Side-chain replacements in a minibinder against a DsrE family protein

The target was a DsrE family protein from Gammaproteobacteria.

Target sequence: MNRLLLLLTLFFTGHLASASSFDKILAMDTAPPGVVIEIVSNDEELLRSLLPQVRINIEKLRGRFPELPIAIVSHGTEQFMMMSEKAEEEQGTHRLVKSLIKSDDVAFHVCGTHASWFNVMPEDFPDYVNVTPAGPTQIANYEELDYELIVLP

Starting binder sequence: MEEILKKEKFFKVNALTYKQYKKNGYDDLAKEFIEQYAKKLAWKHDLDYEEVLKELIKLFESN

Backbone model:
């Protein structure tokens, strides 16, 4: 009884831990116009661990809705991992972002306003990173077109 | 070139964002926005940046 209960608890815990706003979209009867994923945190290293998980969920979404438009807006401290000066040190993260854009047709934005607070200019990011003037404005314009919003972490 | 750019999944939202900055009198932000978008598209499609930028401005400013 206790070991079966522990197995069921671990299964439910694992399932609940994977239950997210992504699962809500996967359960929809018809594709939404798009999905915008907002990433905002105080963890400058977050993208290294978070983006592999986001990629897995994007693959699930595209399995359900093959043509679904998907955008990412990173506008917390974590966005600075995408600076050009970080590309050699964070090669895995930069390769993943390039693959999301080119192979998976994902829009990837960082916030110019937040960067400007630290004297980081748009040219301090690689060509593949879209520096939008204001992250919140970019998200609002996706929502104007009825994109579903997912907030991470 | 025009077909490549207009087929982008995000063409409509980026046109909206550019026009919104222009309408509100934020010409410098509109310029920054479209330049950043052109740079990313040139990278994505292996195209010339100046050609992409010129075409995007034309497409976003047409009625």
């Amino acid at each position: 009884m206790n070991r079966l209960l522990l197995l069921l608890t671990l299964f439910f815990t694992g399932h609940l831990a994977s239950a997210s706003s992504f699962d809500k979209i996967l359960a929809m009867d018809t594709a939404p116009p798009g999905v915008v994923i907002e990433i905002v945190s105080n963890d400058e290293e977050l993208l290294r661990s978070l983006l592999p998980q986001v990629r897995i969920n994007i693959e699930k979404l595209r399995g359900r809705f093959p043509e679904l438009p998907i955008a990412i807006v990173s506008h917390g401290t974590e966005q600075f991992m995408m600076m050009s000066e970080k590309a050699e040190e964070e090669q895995g993260t930069h390769r993943l972002v390039k693959s999301l854009i080119k192979s998976d047709d994902v829009a990837f934005h960082v916030c110019g306003t937040h960067a400007s607070w630290f004297n980081v200019m748009p040219e301090d990011f690689p060509d593949y990173v879209n520096v939008t003037p204001a992250g919140p404005t970019q998200i609002a314009n996706y929502e104007e077109l009825d994109y579903e919003l997912i907030v991470l972490p | 070139m025009e077909e490549i750019l207009k087929k982008e999944k995000f063409f409509k939202v980026n046109a909206l964002t550019y026009k919104q900055y222009k309408k509100n009198g934020y010409d410098d932000l509109a310029k920054e926005f479209i330049e950043q978008y052109a740079k990313k598209l040139a990278w994505k499609h292996d195209l010339d940046y100046e050609e992409v930028l010129k075409e995007l401005i034309k497409l976003f400013e047409s009625n």

Every structure and binding outcome reported here was predicted by computation, not measured.

Mutant 1. Gln20Arg + Phe33Gln + Lys39Met was made in the starting binder, the first baseline. Gln20, in helix 2, had hydrogen-bonded to target Asn141; in helix 3, Phe33 had rested on target Pro133 and Lys39 had grazed target Asp127. Set against the baseline, predicted binding was far inferior. Arg20 kept the hydrogen bond and added a salt bridge to target Glu144, and Met39 lay against target Asp127. However, Gln33 had no stable partner and packing was lost elsewhere, which may have outweighed the new charge pair.

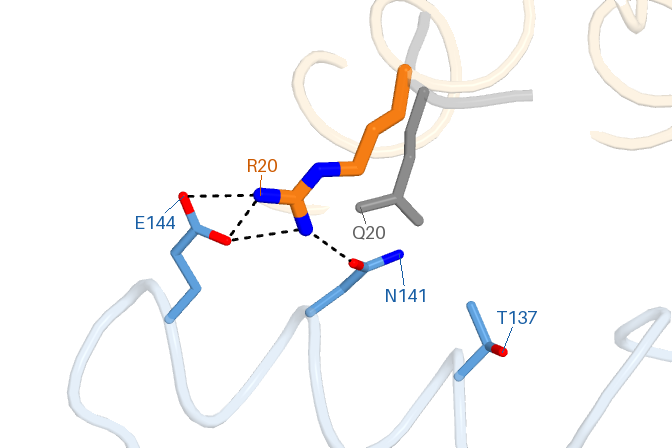
Gln20Arg near target Thr137, Asn141 and Glu144, with the old side chain gray, the new one orange and target residues blue. Here and below, any dashes link polar atoms that lie close in one sampled model; only those that persist from model to model count as bonds in the text.

Mutant 2. Leu16Ala + Tyr37Asp + Lys44Arg changed a leucine lying against target Asn141, Glu144 and Leu145, a tyrosine skimming target Asn130, and a lysine salt-bridged to target Asp105. The mutant was predicted to bind much less strongly than the baseline. No reliable binding arrangement emerged. Since arginine preserves the charge, removal of nonpolar bulk at 16 or 37 seemed the likelier cause.

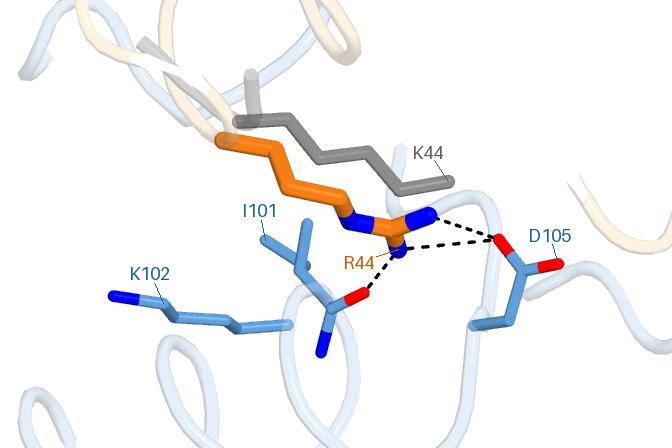
Lys44Arg beside target Ile101, Lys102 and Asp105.

Mutant 3. Gln36Met replaced a helix 3 residue that contacted target Pro122 and Val131. Carrying it, the binder was probably far weaker than the baseline. Met36 kept both contacts, while binder Phe33 gained target Thr132 and binder Lys9 lost its salt bridge to target Glu67. These small shifts did not readily explain the loss, although the glutamine's polar amide may have mattered.

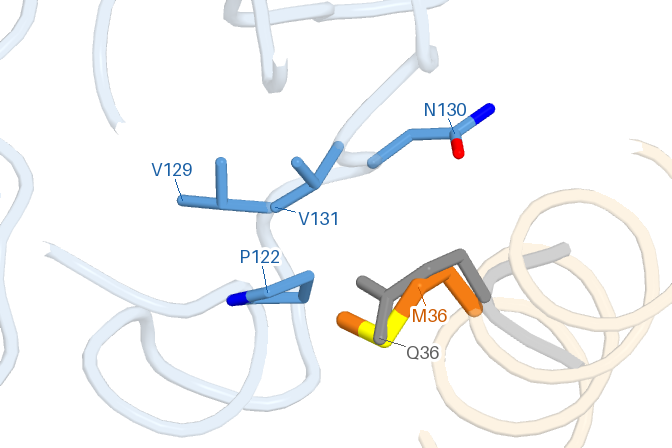
Gln36Met with target Pro122, Val129, Asn130 and Val131.

Mutant 4. Val13Glu + Glu32Val + Lys44His altered a helix 2 valine seated on target Asn141, Tyr142 and Leu145, a glutamate against target Pro122, and the lysine paired with target Asp105. Predicted binding was indistinguishable from the baseline's, so the mutant was not kept. Glu13 contacted target Tyr142 and Leu145 and hydrogen-bonded to Tyr147. Val32 had no lasting contact, and His44 leaned on target Lys102. Binder Lys9 also lost its salt bridge to target Asp105, so gains and losses may have cancelled.

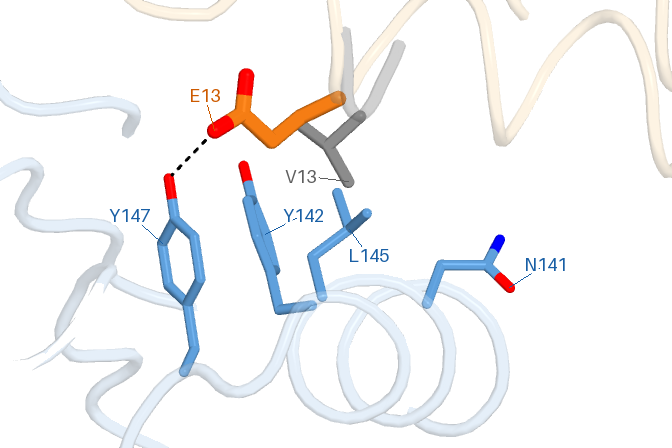
Val13Glu among target Asn141, Tyr142, Leu145 and Tyr147.

Mutant 5. Thr17Asn + Gln20Thr + Phe33Leu replaced both residues hydrogen-bonded to target Asn141 and the ring on target Pro133. The mutant was expected to bind much more weakly than the baseline. It adopted a different pose, with Asn17 and Thr20 on target Leu145, Asn17 hydrogen-bonded to target Tyr147, and Leu33 unengaged. Changing these contacts together probably left helix 2 without its original register.

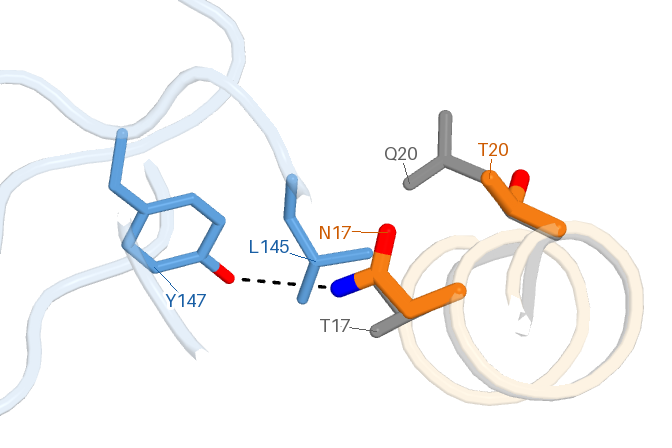
Thr17Asn and Gln20Thr near target Leu145 and Tyr147, with the old binder laid onto the new pose.

Mutant 6. Phe10Tyr + Val13Phe + Gln20Tyr enlarged three side chains. Phe10, in the loop before helix 2, had nestled among target Pro69, Ile70, Val106, Ala107 and Tyr142; Val13 had shared target Tyr142, and Gln20 had bonded to target Asn141. Modelled binding fell far below the baseline's. The binder could not be placed with confidence. A hydroxyl in the largely nonpolar site at 10, or crowding at 13, could have been responsible.

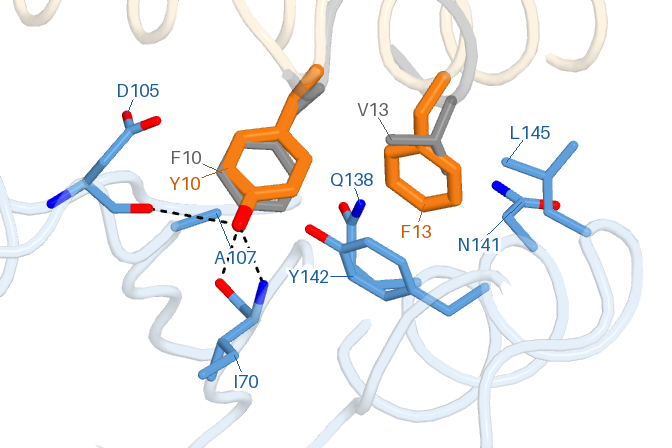
Phe10Tyr and Val13Phe with target Ile70, Asp105, Ala107, Gln138, Asn141, Tyr142 and Leu145.

Mutant 7. Val13Ile added one carbon to the side chain resting on target Asn141, Tyr142 and Leu145. It was predicted to bind far less strongly than the baseline. No dependable pose was found. The site apparently had little room for a larger branched residue, whereas the flexible glutamate of mutant 4 could perhaps turn outward toward target Tyr147.

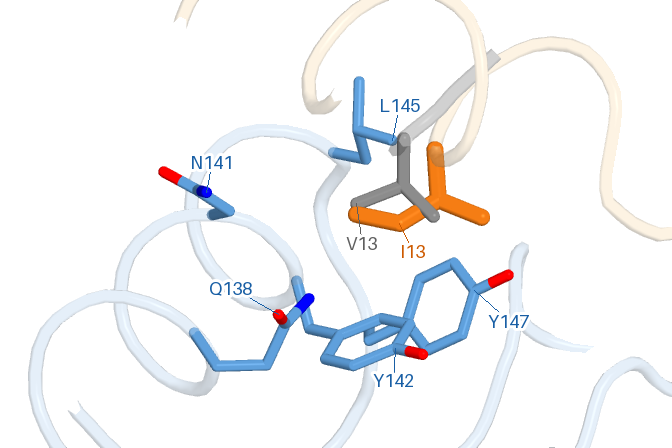
Val13Ile among target Gln138, Asn141, Tyr142, Leu145 and Tyr147.

Mutant 8. Glu8Tyr + Phe10Ile + Lys39Met changed a loop glutamate near the like-charged target Asp105, the ring between target Pro69 and Tyr142, and the lysine brushing target Asp127. With these, the binder was probably much weaker than the baseline. Its placement was uncertain. Any relief from charge repulsion was insufficient, possibly because isoleucine could not fill the space left by the flat ring.

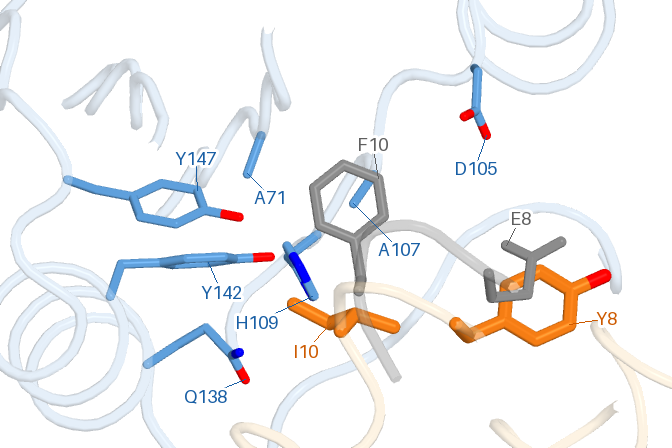
Phe10Ile and Glu8Tyr with target Ala71, Asp105, Ala107, His109, Gln138, Tyr142 and Tyr147.

Mutant 9. Glu32Ile replaced the helix 3 glutamate lying against target Pro122. Its predicted binding was superior to the baseline's, and it became the new baseline. Ile32 only skimmed target Pro122, and binder Leu16 lost target Glu144, so added contact did not account for the gain. Removing a charge from beside a nonpolar proline may have helped, consistent with the tolerance of valine here in mutant 4.

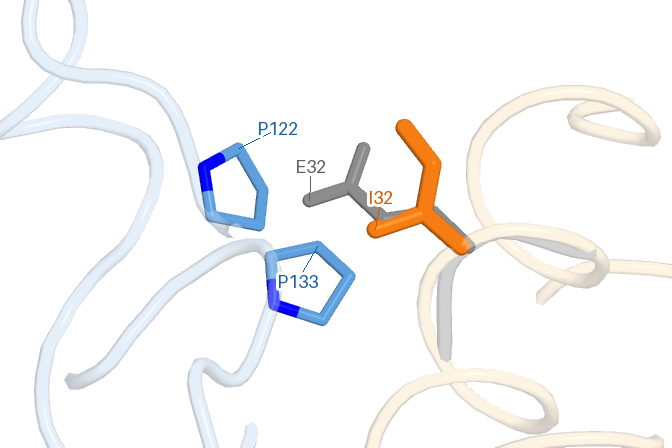
Glu32Ile near target Pro122 and Pro133.

Mutant 10. Phe10Ser + Gln20Arg + Trp43Arg replaced the ring amid target Pro69, Ile70, Ala107 and Tyr142, the glutamine bonded to target Asn141, and a helix 3 tryptophan spread across target Lys98, Ile101, Lys102 and Tyr128. Computed binding was much weaker than the baseline's. No credible complex resulted. Two broad aromatic contacts had been removed together, and Arg43 would probably have faced repulsion from the target lysines.

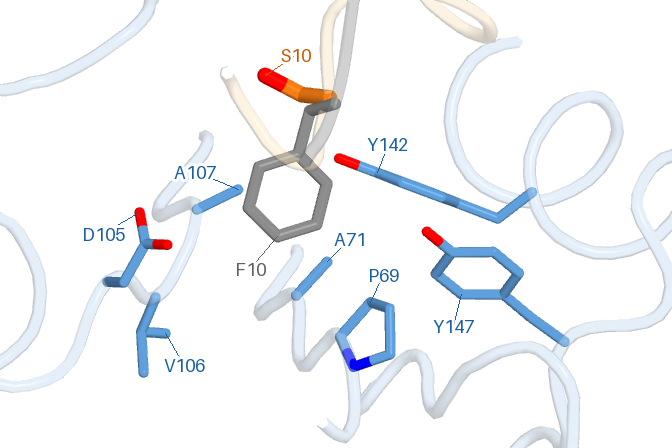
Phe10Ser with target Pro69, Ala71, Asp105, Val106, Ala107, Tyr142 and Tyr147, the mutant laid onto the earlier design's pose.

Mutant 11. Val13Ser + Thr17Val + Lys39Tyr changed the valine on target Asn141, Tyr142 and Leu145, the threonine hydrogen-bonded to target Asn141, and the lysine now resting on target Asp127. The mutant was probably a far weaker binder than the baseline. The pose shifted: Ser13 moved to target Pro69, Val17 to target Tyr142 and Leu145, and Tyr39 covered target Asp127 and Tyr128. Binder Lys9 lost its salt bridge to target Glu67. Exchanging polar and nonpolar character at 13 and 17 plausibly let helix 2 slide.

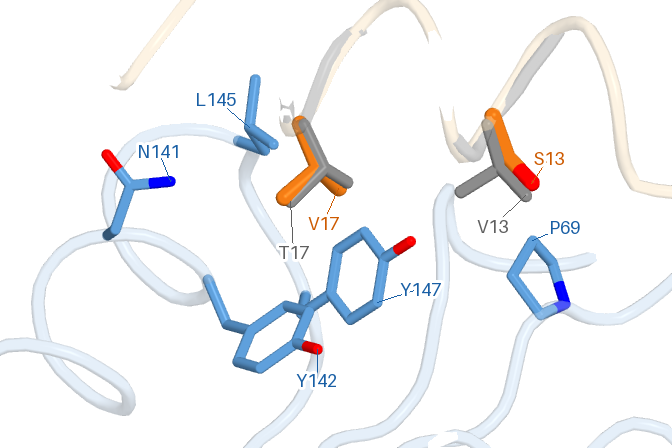
Val13Ser and Thr17Val with target Pro69, Asn141, Tyr142, Leu145 and Tyr147, the old binder laid onto the new pose.

Mutant 12. Leu29Ala shortened a helix 3 side chain touching target Pro133. Predicted binding was far inferior to the baseline's. Ala29 still touched that proline, so the contacts offered no explanation. The leucine may have supported the binder's own fold.

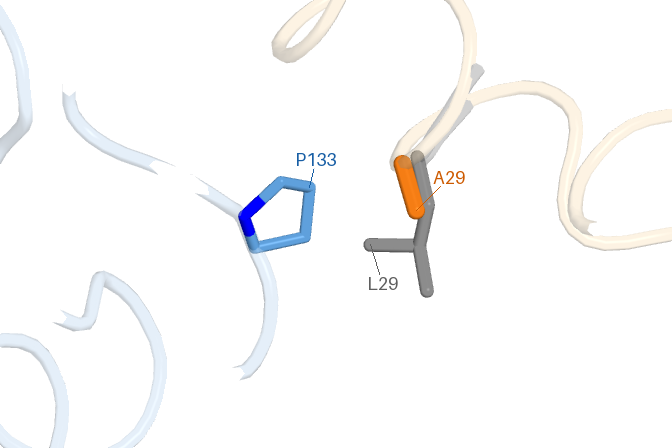
Leu29Ala beside target Pro133.

Mutant 13. Leu16Phe enlarged a helix 2 residue that in this baseline contacted target Asn141. The mutant was predicted to bind about as strongly as the baseline and was not adopted. Phe16 also reached target Glu144 and Leu145, and binder Phe10 and Val13 gained target Tyr147, but binder Gln20 lost its hydrogen bond to target Asn141. The wider packing may merely have offset such losses.

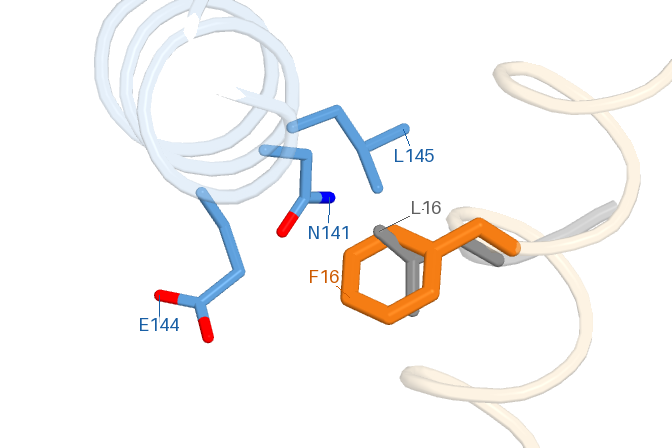
Leu16Phe against target Asn141, Glu144 and Leu145.

Mutant 14. Thr17Trp + Trp43Asn + Lys44Tyr replaced the threonine bonded to target Asn141, the tryptophan over target Lys98, Ile101, Lys102 and Tyr128, and the lysine paired with target Asp105. So changed, the binder was probably much weaker than the baseline. No trustworthy pose was obtained. Crowding at 17 and lost aromatic surface at 43 were both plausible causes.

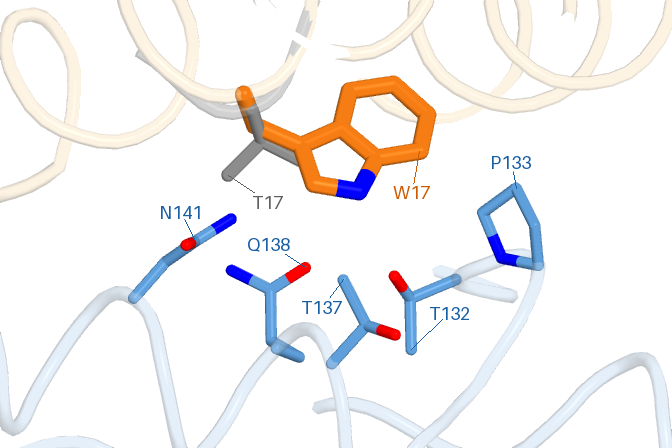
Thr17Trp with target Thr132, Pro133, Thr137, Gln138 and Asn141, the mutant laid onto the earlier design's pose.

Mutant 15. Gln20Phe + Tyr26Gly + Phe33Ala changed the glutamine bonded to target Asn141, a loop tyrosine without a regular target partner, and the ring on target Pro133. Predicted binding exceeded the baseline's, and this mutant became the baseline. Phe20 settled on target Thr137, Ala33 kept target Pro133, and Gly26 made no stable contact. Binder Thr17 gained a hydrogen bond to target Gln138, and binder Phe10 and Leu16 regained target Val106 and Glu144, respectively. Adding bulk at 20 while removing it at 33 may have seated the helices better, but no replacement could be credited alone.

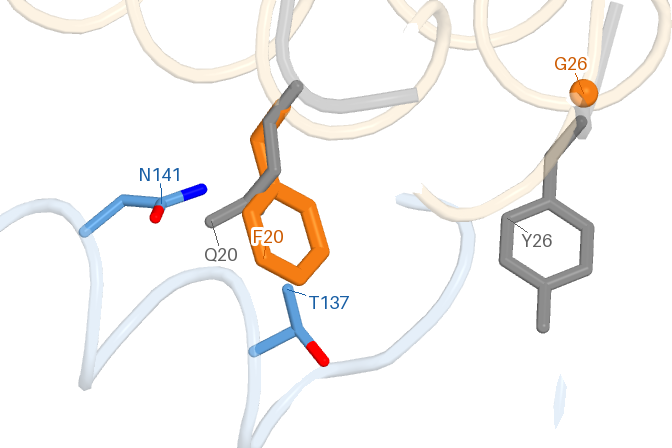
Gln20Phe and Tyr26Gly, with target Thr137 and Asn141.

Mutant 16. Lys12Glu + Ile32Met + Lys39Asn altered residues lying against target Leu145, Pro133 and Asp127, respectively. The mutant was expected to bind about as strongly as the baseline, which was retained. Glu12 kept target Leu145, Met32 spanned target Pro122, Val131 and Pro133, and Asn39 hydrogen-bonded to target Asp127, while binder Gln36 lost target Asn130. Charge at 12 and 39 appeared unimportant, unless opposing effects cancelled.

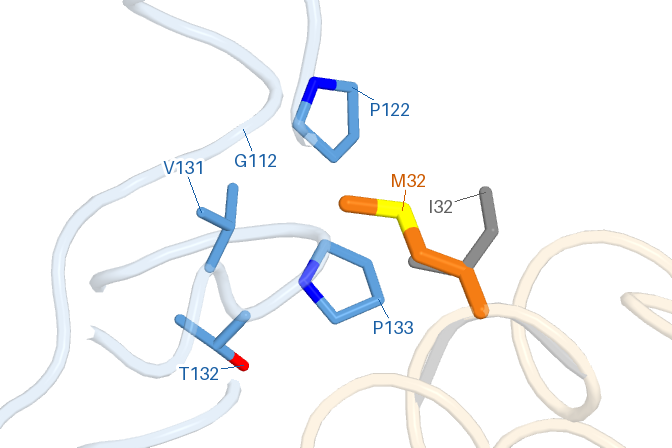
Ile32Met with target Gly112, Pro122, Val131, Thr132 and Pro133.

Mutant 17. Leu16Val + Tyr21Leu + Lys40Arg changed the leucine on target Asn141, Glu144 and Leu145, a helix 2 tyrosine on target Pro133 and Thr137, and a helix 3 lysine on target Ile101 and Tyr128. The resulting binder was probably far weaker than the baseline. Val16 kept only target Asn141, Leu21 only target Pro133, and Arg40 made just glancing contacts. Packing thinned at all three sites, which likely explained the decline.

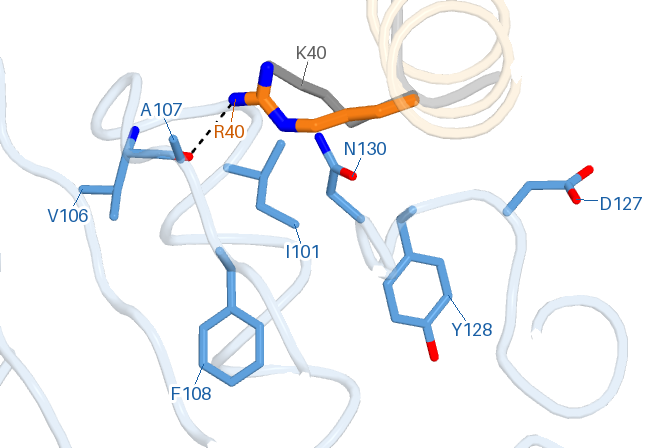
Lys40Arg with target Ile101, Val106, Ala107, Phe108, Asp127, Tyr128 and Asn130.

Mutant 18. Lys12Pro replaced a residue early in helix 2 that touched target Leu145. Modelled binding was indistinguishable from the baseline's, and the replacement was dropped. Pro12 scarcely reached the leucine, suggesting that this contact contributed little. Proline is often tolerated in a helix's first turn, where its missing backbone hydrogen is not needed.

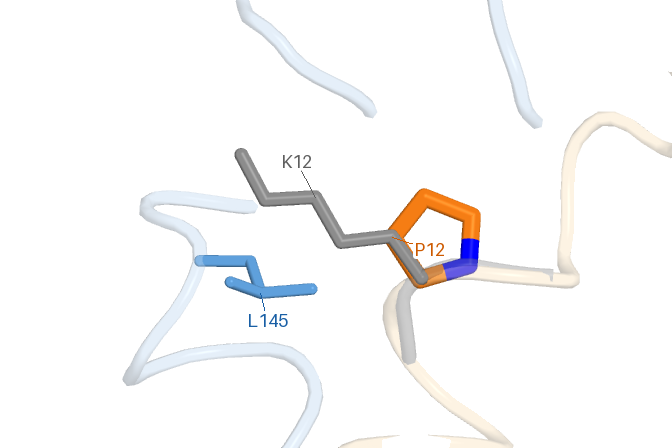
Lys12Pro beside target Leu145.

Mutant 19. Asp46Phe changed a loop residue with no consistent target contact. The mutant was predicted to bind less strongly than the baseline and was not kept. Phe46 also stayed clear of the target. Binder Lys40 gained a salt bridge to target Asp105, but binder Lys9, Phe10 and Lys12 lost packing against target Asp105, Val106 and Leu145, respectively. The effect was presumably indirect, perhaps through altered loop geometry.

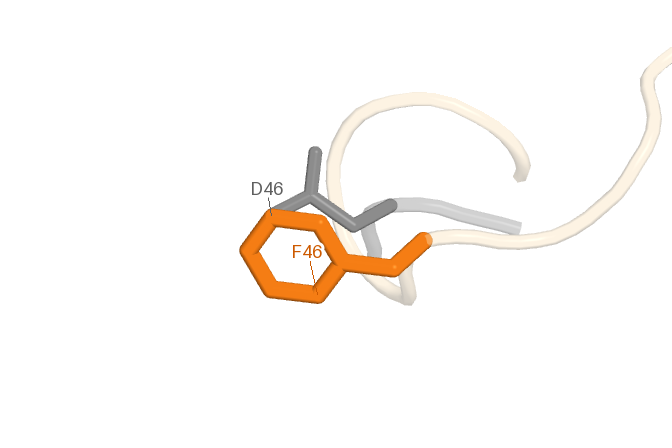
Asp46Phe, with the old binder laid onto the new pose and no target residue close enough to be drawn.

The best design was mutant 15, carrying Gln20Phe + Tyr26Gly + Glu32Ile + Phe33Ala. It was predicted to bind far better than the starting binder, and its interface was modelled with confidence.

Final binder sequence: MEEILKKEKFFKVNALTYKFYKKNGGDDLAKIAIEQYAKKLAWKHDLDYEEVLKELIKLFESN

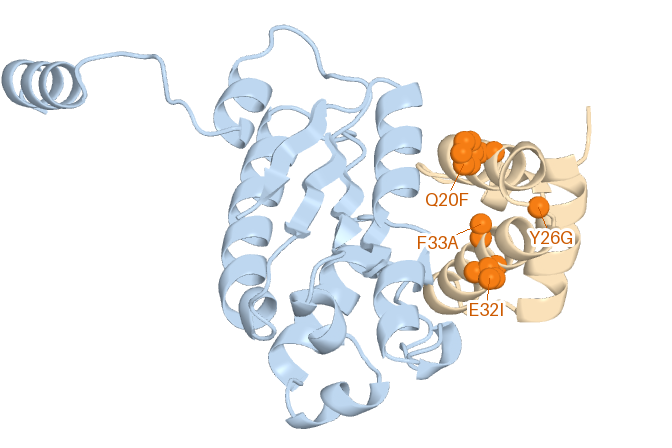
The whole final complex, with the target pale blue, the binder pale orange and side chains differing from the start as orange spheres.

The predictions favored retaining two binder aromatics, although both were changed only in combinations: Phe10 in the nonpolar site between target Pro69 and Tyr142, and Trp43 across target Lys98, Ile101, Lys102 and Tyr128. Along the target helix from Thr137 to Leu145, they favored a compact valine at binder position 13, leucine or phenylalanine at 16, a small hydrogen-bonding threonine at 17, and aromatic rings at 20 and 21. Around target Pro133 and Val131, they favored leucine at binder position 29, an uncharged, nonpolar residue at 32, alanine at 33 when accompanied by Phe20 and Gly26, and Gln36, which in the final design hydrogen-bonded to the backbone of target Val131.

Binder Lys9 and Lys44 supplied salt bridges to target Asp105, with Lys9 also reaching target Glu67, but the Asp105 pairs appeared replaceable, and binder position 12 was permissive. The predictions argued against isoleucine at 13, alanine at 29, methionine at 36 and phenylalanine at 46, and less directly against shortening 16 or replacing 10, 17 or 43. Additional contacts alone did not reliably improve predicted binding.